Designing a minibinder against a TrmB domain protein

Our target is a transcription regulator TrmB N-terminal domain-containing protein from an unclassified Absiella. Here is its sequence, which may be one domain of the protein: MAKCRKSAEKVPESDNGLLKSVGNYIKVELTKQQQIIYKRIVEKGEVTTVEVENLLGVKQRRARAILKEMIDKNIITRIGASKNTRYILKETNH

The site is mostly helical. It offers the hydrophobic and aromatic side chains of Val22, Tyr25, Ile26, Ile36, Tyr38 and Val42, along with Leu89 on a strand. Among them sit polar Gln35 and charged Lys32, Lys39, Glu43 and Lys44.

We start from this 64-residue minibinder: SFEMRAVREIMRNLREVGRLKREGRDPRRARRLKMRIYELLAMLKKEPGFENFINLVLFILPDQ

It meets the target through its first and third helices. Each trial makes one mutation in the best design so far, which we call the current lead. Every structure and outcome here comes from computational prediction, and none has been measured.

1. We begin with F59M in the third helix, which is predicted to bind far worse. The binder's Phe59 lies against target Gln35, Ile36 and Lys39, with a backbone hydrogen bond to that lysine. With methionine, the binder cannot be placed reliably, so we can only infer that a flexible chain is a poor substitute for the broad ring.

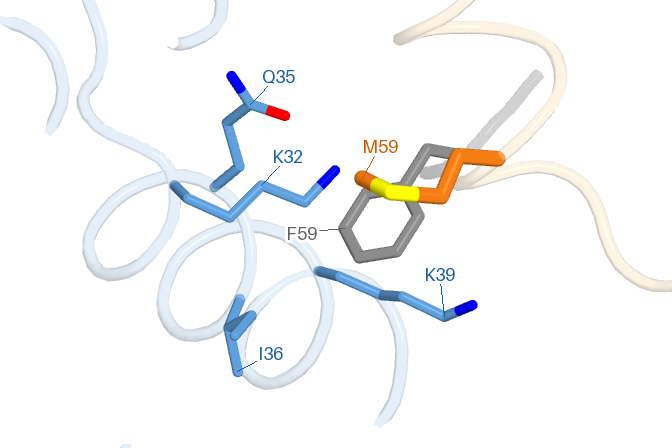
F59M, laid onto the earlier pose, with the old side chain in gray, the new in orange, and target Lys32, Gln35, Ile36 and Lys39 in blue. Here and below, any dashes link polar atoms that lie close in one sampled model; some don't hold up in repeat predictions, and the text doesn't count them.

2. G18A, in the first helix, is a predicted gain and becomes the current lead. Glycine only grazes target Val42, whereas alanine rests against Glu43. The pose shifts: binder Arg22 moves its hydrogen bond from the backbone of Val42 to that of Glu43 and gives up some packing, while binder Leu56 picks up target Tyr38. The methyl group may both fill a small gap and steady the helix.

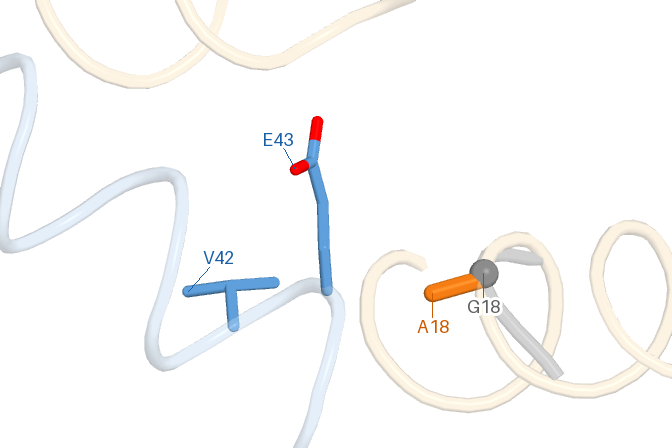
G18A beside target Val42 and Glu43, with the old binder laid onto the new pose.

3. N52M, in the third helix, is expected to hurt. Asparagine brushes the target's Ile26, Val28 and Glu29, and methionine settles against Glu29. A greasy side chain probably gains little beside a charged loop residue, and we keep asparagine.

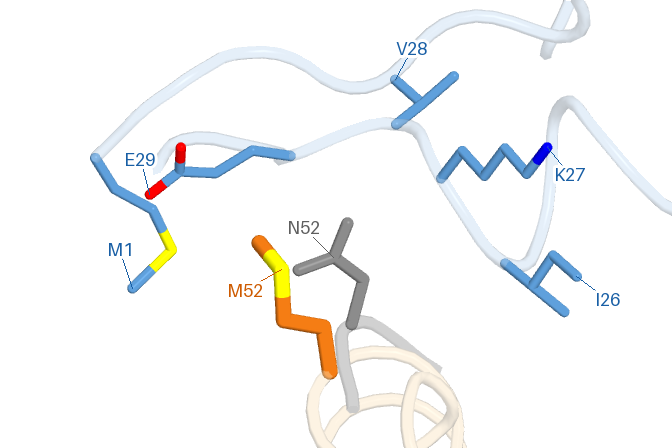
N52M near target Ile26, Lys27, Val28 and Glu29.

4. Back in the first helix, R15L is predicted to bind better, and we carry it forward. Arginine lies against target Leu89, while leucine reaches both Leu89 and Val42, although binder Ala18 loses its contact with Glu43. A compact hydrophobic group seems to suit these two nonpolar neighbours.

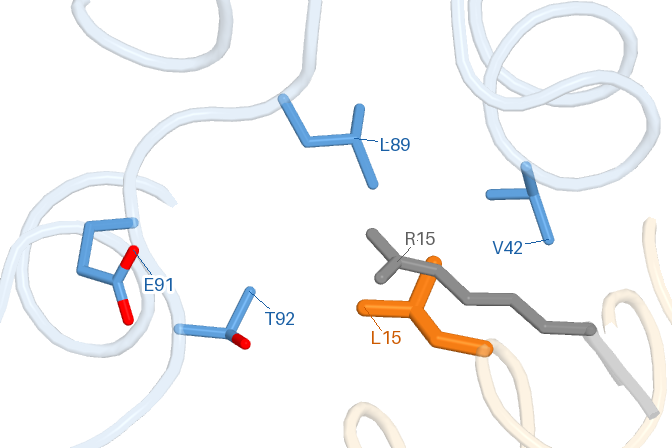
R15L with target Val42, Leu89, Glu91 and Thr92.

5. Further along that helix, R22Y is predicted to be harmful. Arginine donates a hydrogen bond to the backbone of target Glu43 and leans on Lys44. Tyrosine only skims Lys44, suggesting that a rigid ring cannot reproduce arginine's reach and bonding. Arg22 stays.

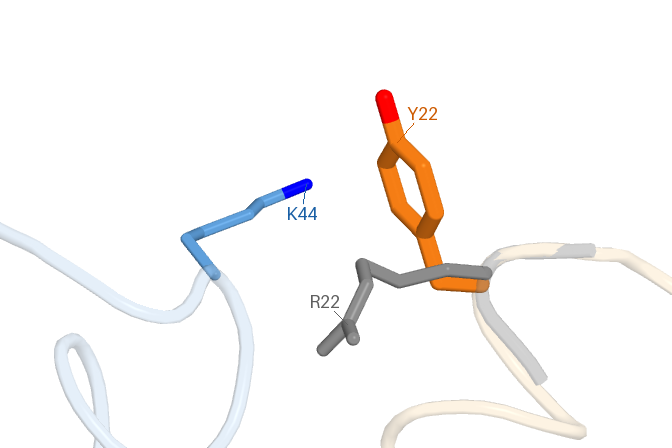
R22Y beside target Lys44, with the old binder laid onto the new pose.

6. R25K, in a binder loop, is predicted to be harmless, and the current lead stands. Neither positive side chain holds a contact with the target. Binder Leu15 loses touch with target Leu89, at no evident cost.

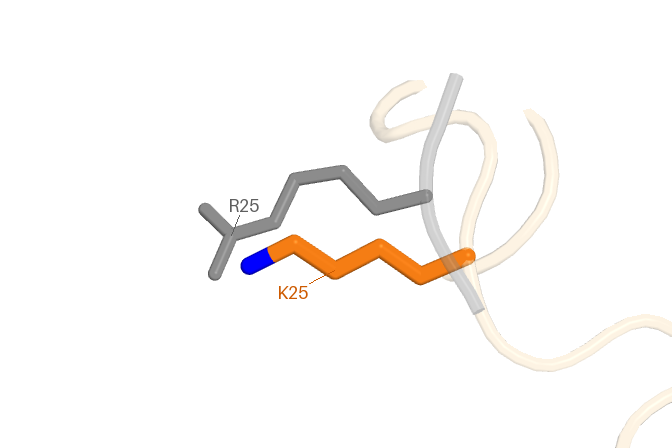
R25K, with no target residue close enough to draw.

7. With R12N, in the first helix, predicted binding is about the same. Arginine has only a glancing contact with target Asn93, and asparagine has no lasting contact, so there seems little to lose. We keep arginine.

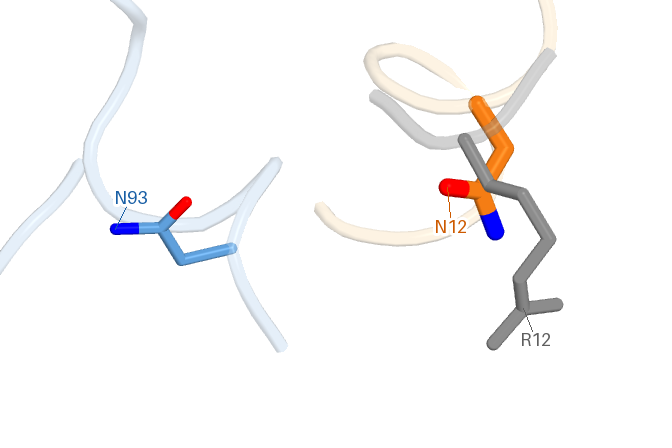
R12N near target Asn93.

8. Returning to binder position 15, L15M is a predicted loss. Methionine keeps the contact with target Leu89 but drops Val42. Being hydrophobic is apparently not enough, and leucine's branched shape may fit better between the two.

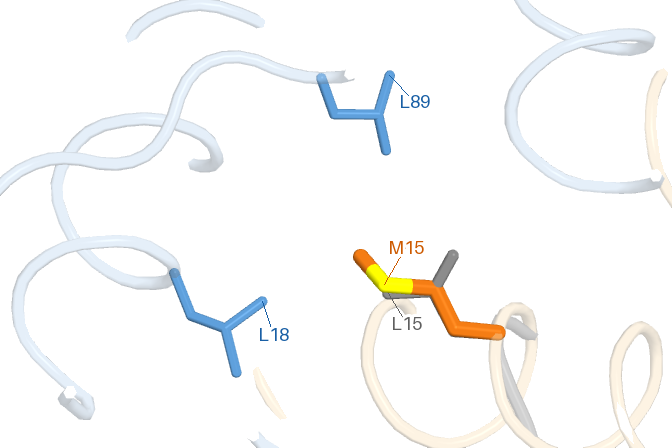
L15M with target Leu18 and Leu89, with the old binder laid onto the new pose.

9. P27E, in the second helix, is predicted to be tolerated, without a gain to carry forward. Neither proline nor glutamate engages the target, which may be why. Elsewhere, binder Met4 lets go of target Leu19.

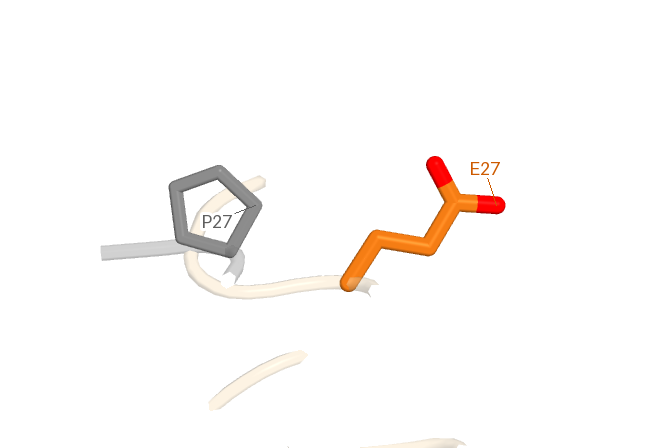
P27E, with no target residue near enough to show.

10. F50Y, in a binder loop, is expected to make little difference. Both rings rest on target Ile26, and binder Arg8 gains a contact with target Val22. The added hydroxyl appears to offer no advantage, so phenylalanine remains.

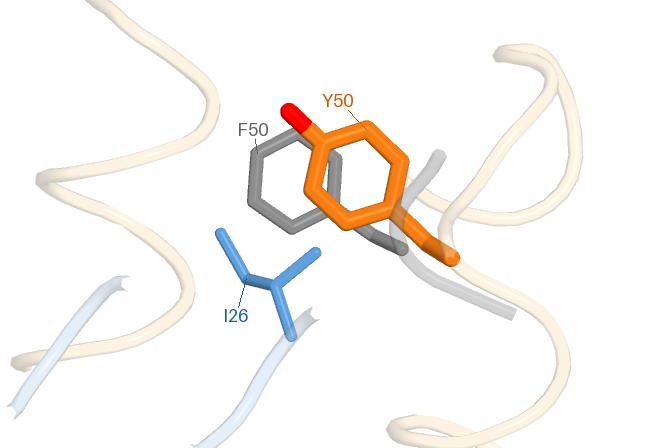
F50Y beside target Ile26.

11. V7W, in the first helix, is predicted to bind worse. Valine just reaches target Val22, while tryptophan spreads across Val22, Tyr25 and Ile26. Those added contacts do not explain the result, though the ring may be too bulky to sit comfortably.

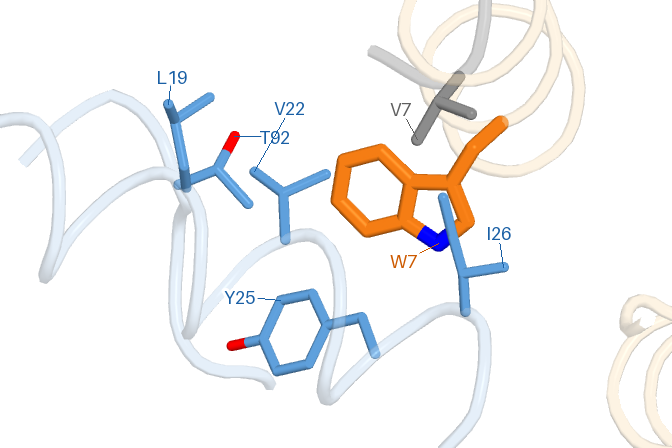
V7W with target Leu19, Val22, Tyr25, Ile26 and Thr92.

12. Next comes L15K, which is predicted to be damaging. Like methionine, lysine keeps target Leu89 and loses Val42, and binder Met4 also parts from target Leu19. Bringing a charge to this nonpolar patch may add to the penalty.

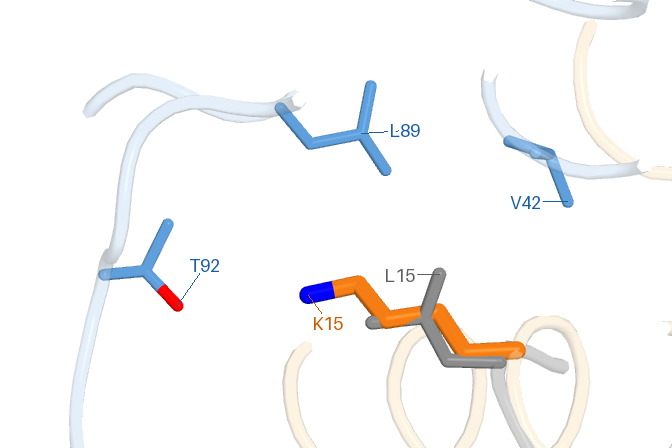
L15K with target Val42, Leu89 and Thr92.

13. Near the start of the first helix, M4E is predicted to be neutral and is not adopted. Glutamate lies against target Leu19 as methionine does, while binder Leu15 loses target Leu89. Position 4 seems not to depend on a hydrophobic side chain.

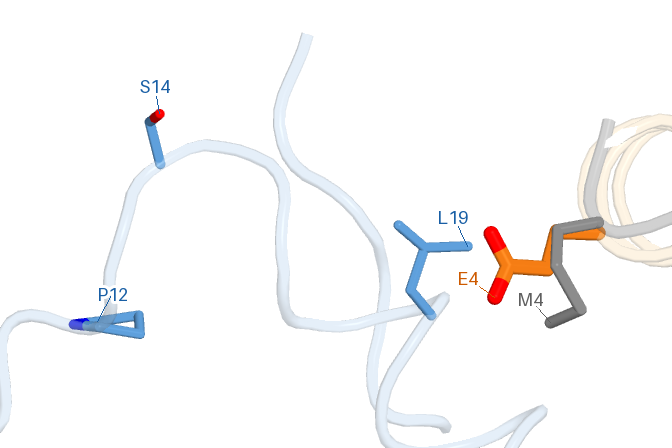
M4E with target Pro12, Ser14 and Leu19.

14. R12L leaves predicted binding essentially unchanged, and the current lead stays. The faint contact with target Asn93 disappears, as does that between binder Met4 and target Leu19. With polar and nonpolar replacements faring alike, binder position 12 looks peripheral.

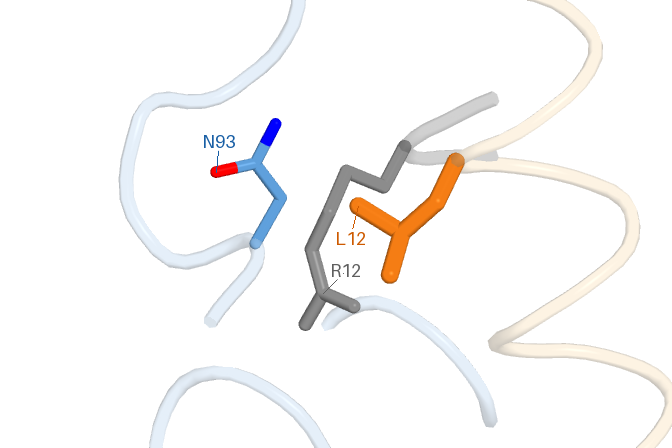
R12L near target Asn93.

15. A18M is expected to hurt. In the current lead, Ala18 sits against target Val42. Methionine touches both Val42 and Glu43, and binder Leu14 also reaches Val42, so lost contacts are not the explanation. Taken with glycine, this suggests a space suited to a methyl group and little more.

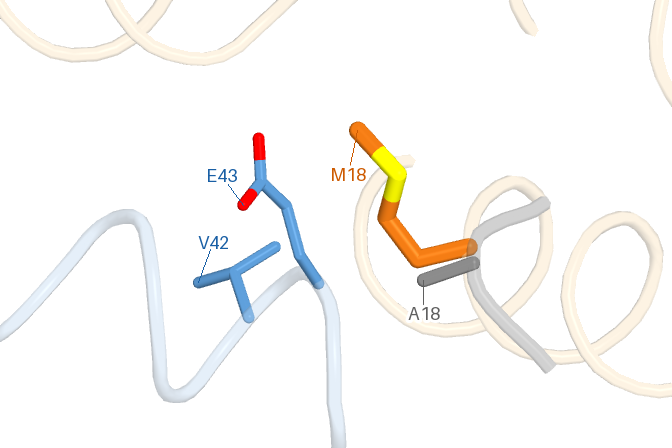
A18M beside target Val42 and Glu43.

16. At the binder's last residue, Q64L is predicted to be advantageous and joins the current lead. Glutamine has no stable contact, and leucine only brushes target Glu43. Elsewhere, binder Leu14 meets target Val42, Arg22 adds a hydrogen bond to that valine's backbone, and Asp63 settles against target Lys39. Meanwhile, binder Met11 leaves target Tyr38, and Phe59 loses its backbone hydrogen bond to Lys39. The benefit may therefore be indirect, arising from these adjustments.

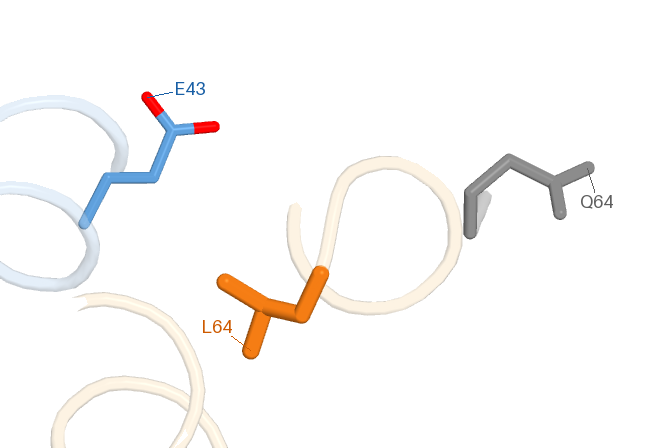
Q64L near target Glu43, with the old binder laid onto the new pose.

17. L15W is a predicted loss. Tryptophan reaches target Tyr25, Leu89 and Thr92 but gives up Val42. Binder Leu14 loses Val42 too, and Arg22 loses its hydrogen bond to the backbone of target Glu43. The large ring may be unsettling this stretch of helix, and we keep leucine.

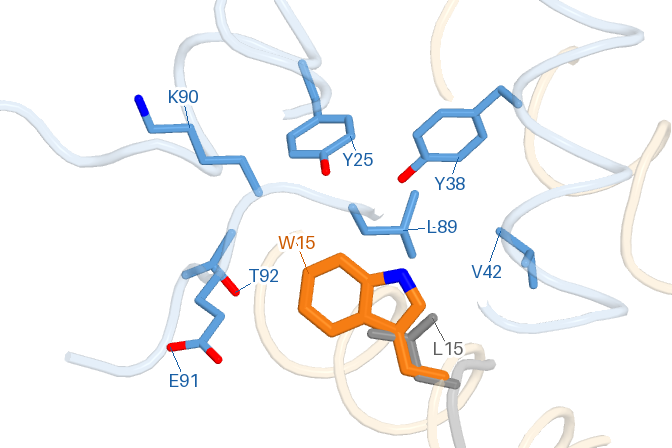
L15W among target residues including Tyr25, Val42, Leu89 and Thr92.

18. In the third helix, I60W is predicted to bind far worse. Isoleucine nestles among target Tyr38, Lys39 and Val42, and with tryptophan no dependable arrangement of the complex emerges. A likely reading is that the ring does not fit there.

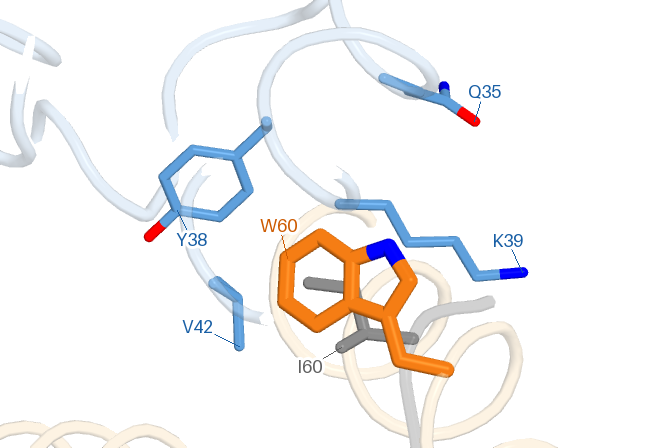
I60W with target Gln35, Tyr38, Lys39 and Val42.

The best design is the one from trial 16, carrying G18A, R15L and Q64L. It is predicted to bind far better than the start, and its interface is modelled with confidence. Here is its sequence: SFEMRAVREIMRNLLEVARLKREGRDPRRARRLKMRIYELLAMLKKEPGFENFINLVLFILPDL

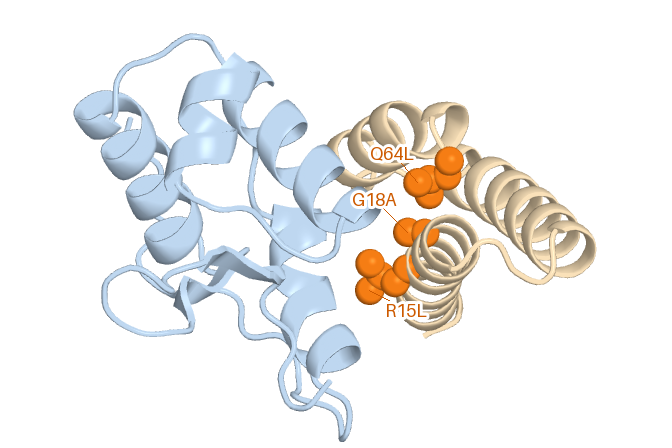
The final complex, with the target in pale blue, the binder in pale orange, and the side chains changed by G18A, R15L and Q64L as orange spheres.

So what does this target want? Along the binder's first helix, the predictions favor closely fitting nonpolar groups around target Val42. That means a small alanine at 18 and leucine at 15, the only residue tried there that spans Val42 and Leu89, with Leu14 alongside. At 22 they favor arginine, which hydrogen-bonds to the backbone of target Val42 and Glu43.

Along the third helix, they favor the ring of Phe59 against target Lys32, Gln35, Ile36 and Lys39, and the branched Ile60 against Tyr38, Lys39 and Val42. Replacing these two gives the largest predicted losses. Leucine is favored at the binder's end, next to Asp63, which forms a modelled salt bridge with target Lys39 but also lies near the like charge of Glu43. Binder Met11, Phe53 and Leu56 add packing against the target's tyrosines, although neither they nor Asp63 were mutated.

The predictions argue against tryptophan at binder positions 7, 15 and 60, methionine at 15, 18, 52 and 59, a positive charge at 15, and tyrosine at 22. The mutations tried at 4, 12, 25, 27 and 50 matter little. At this site, a side chain that fits is expected to serve better than one that simply touches more of the target.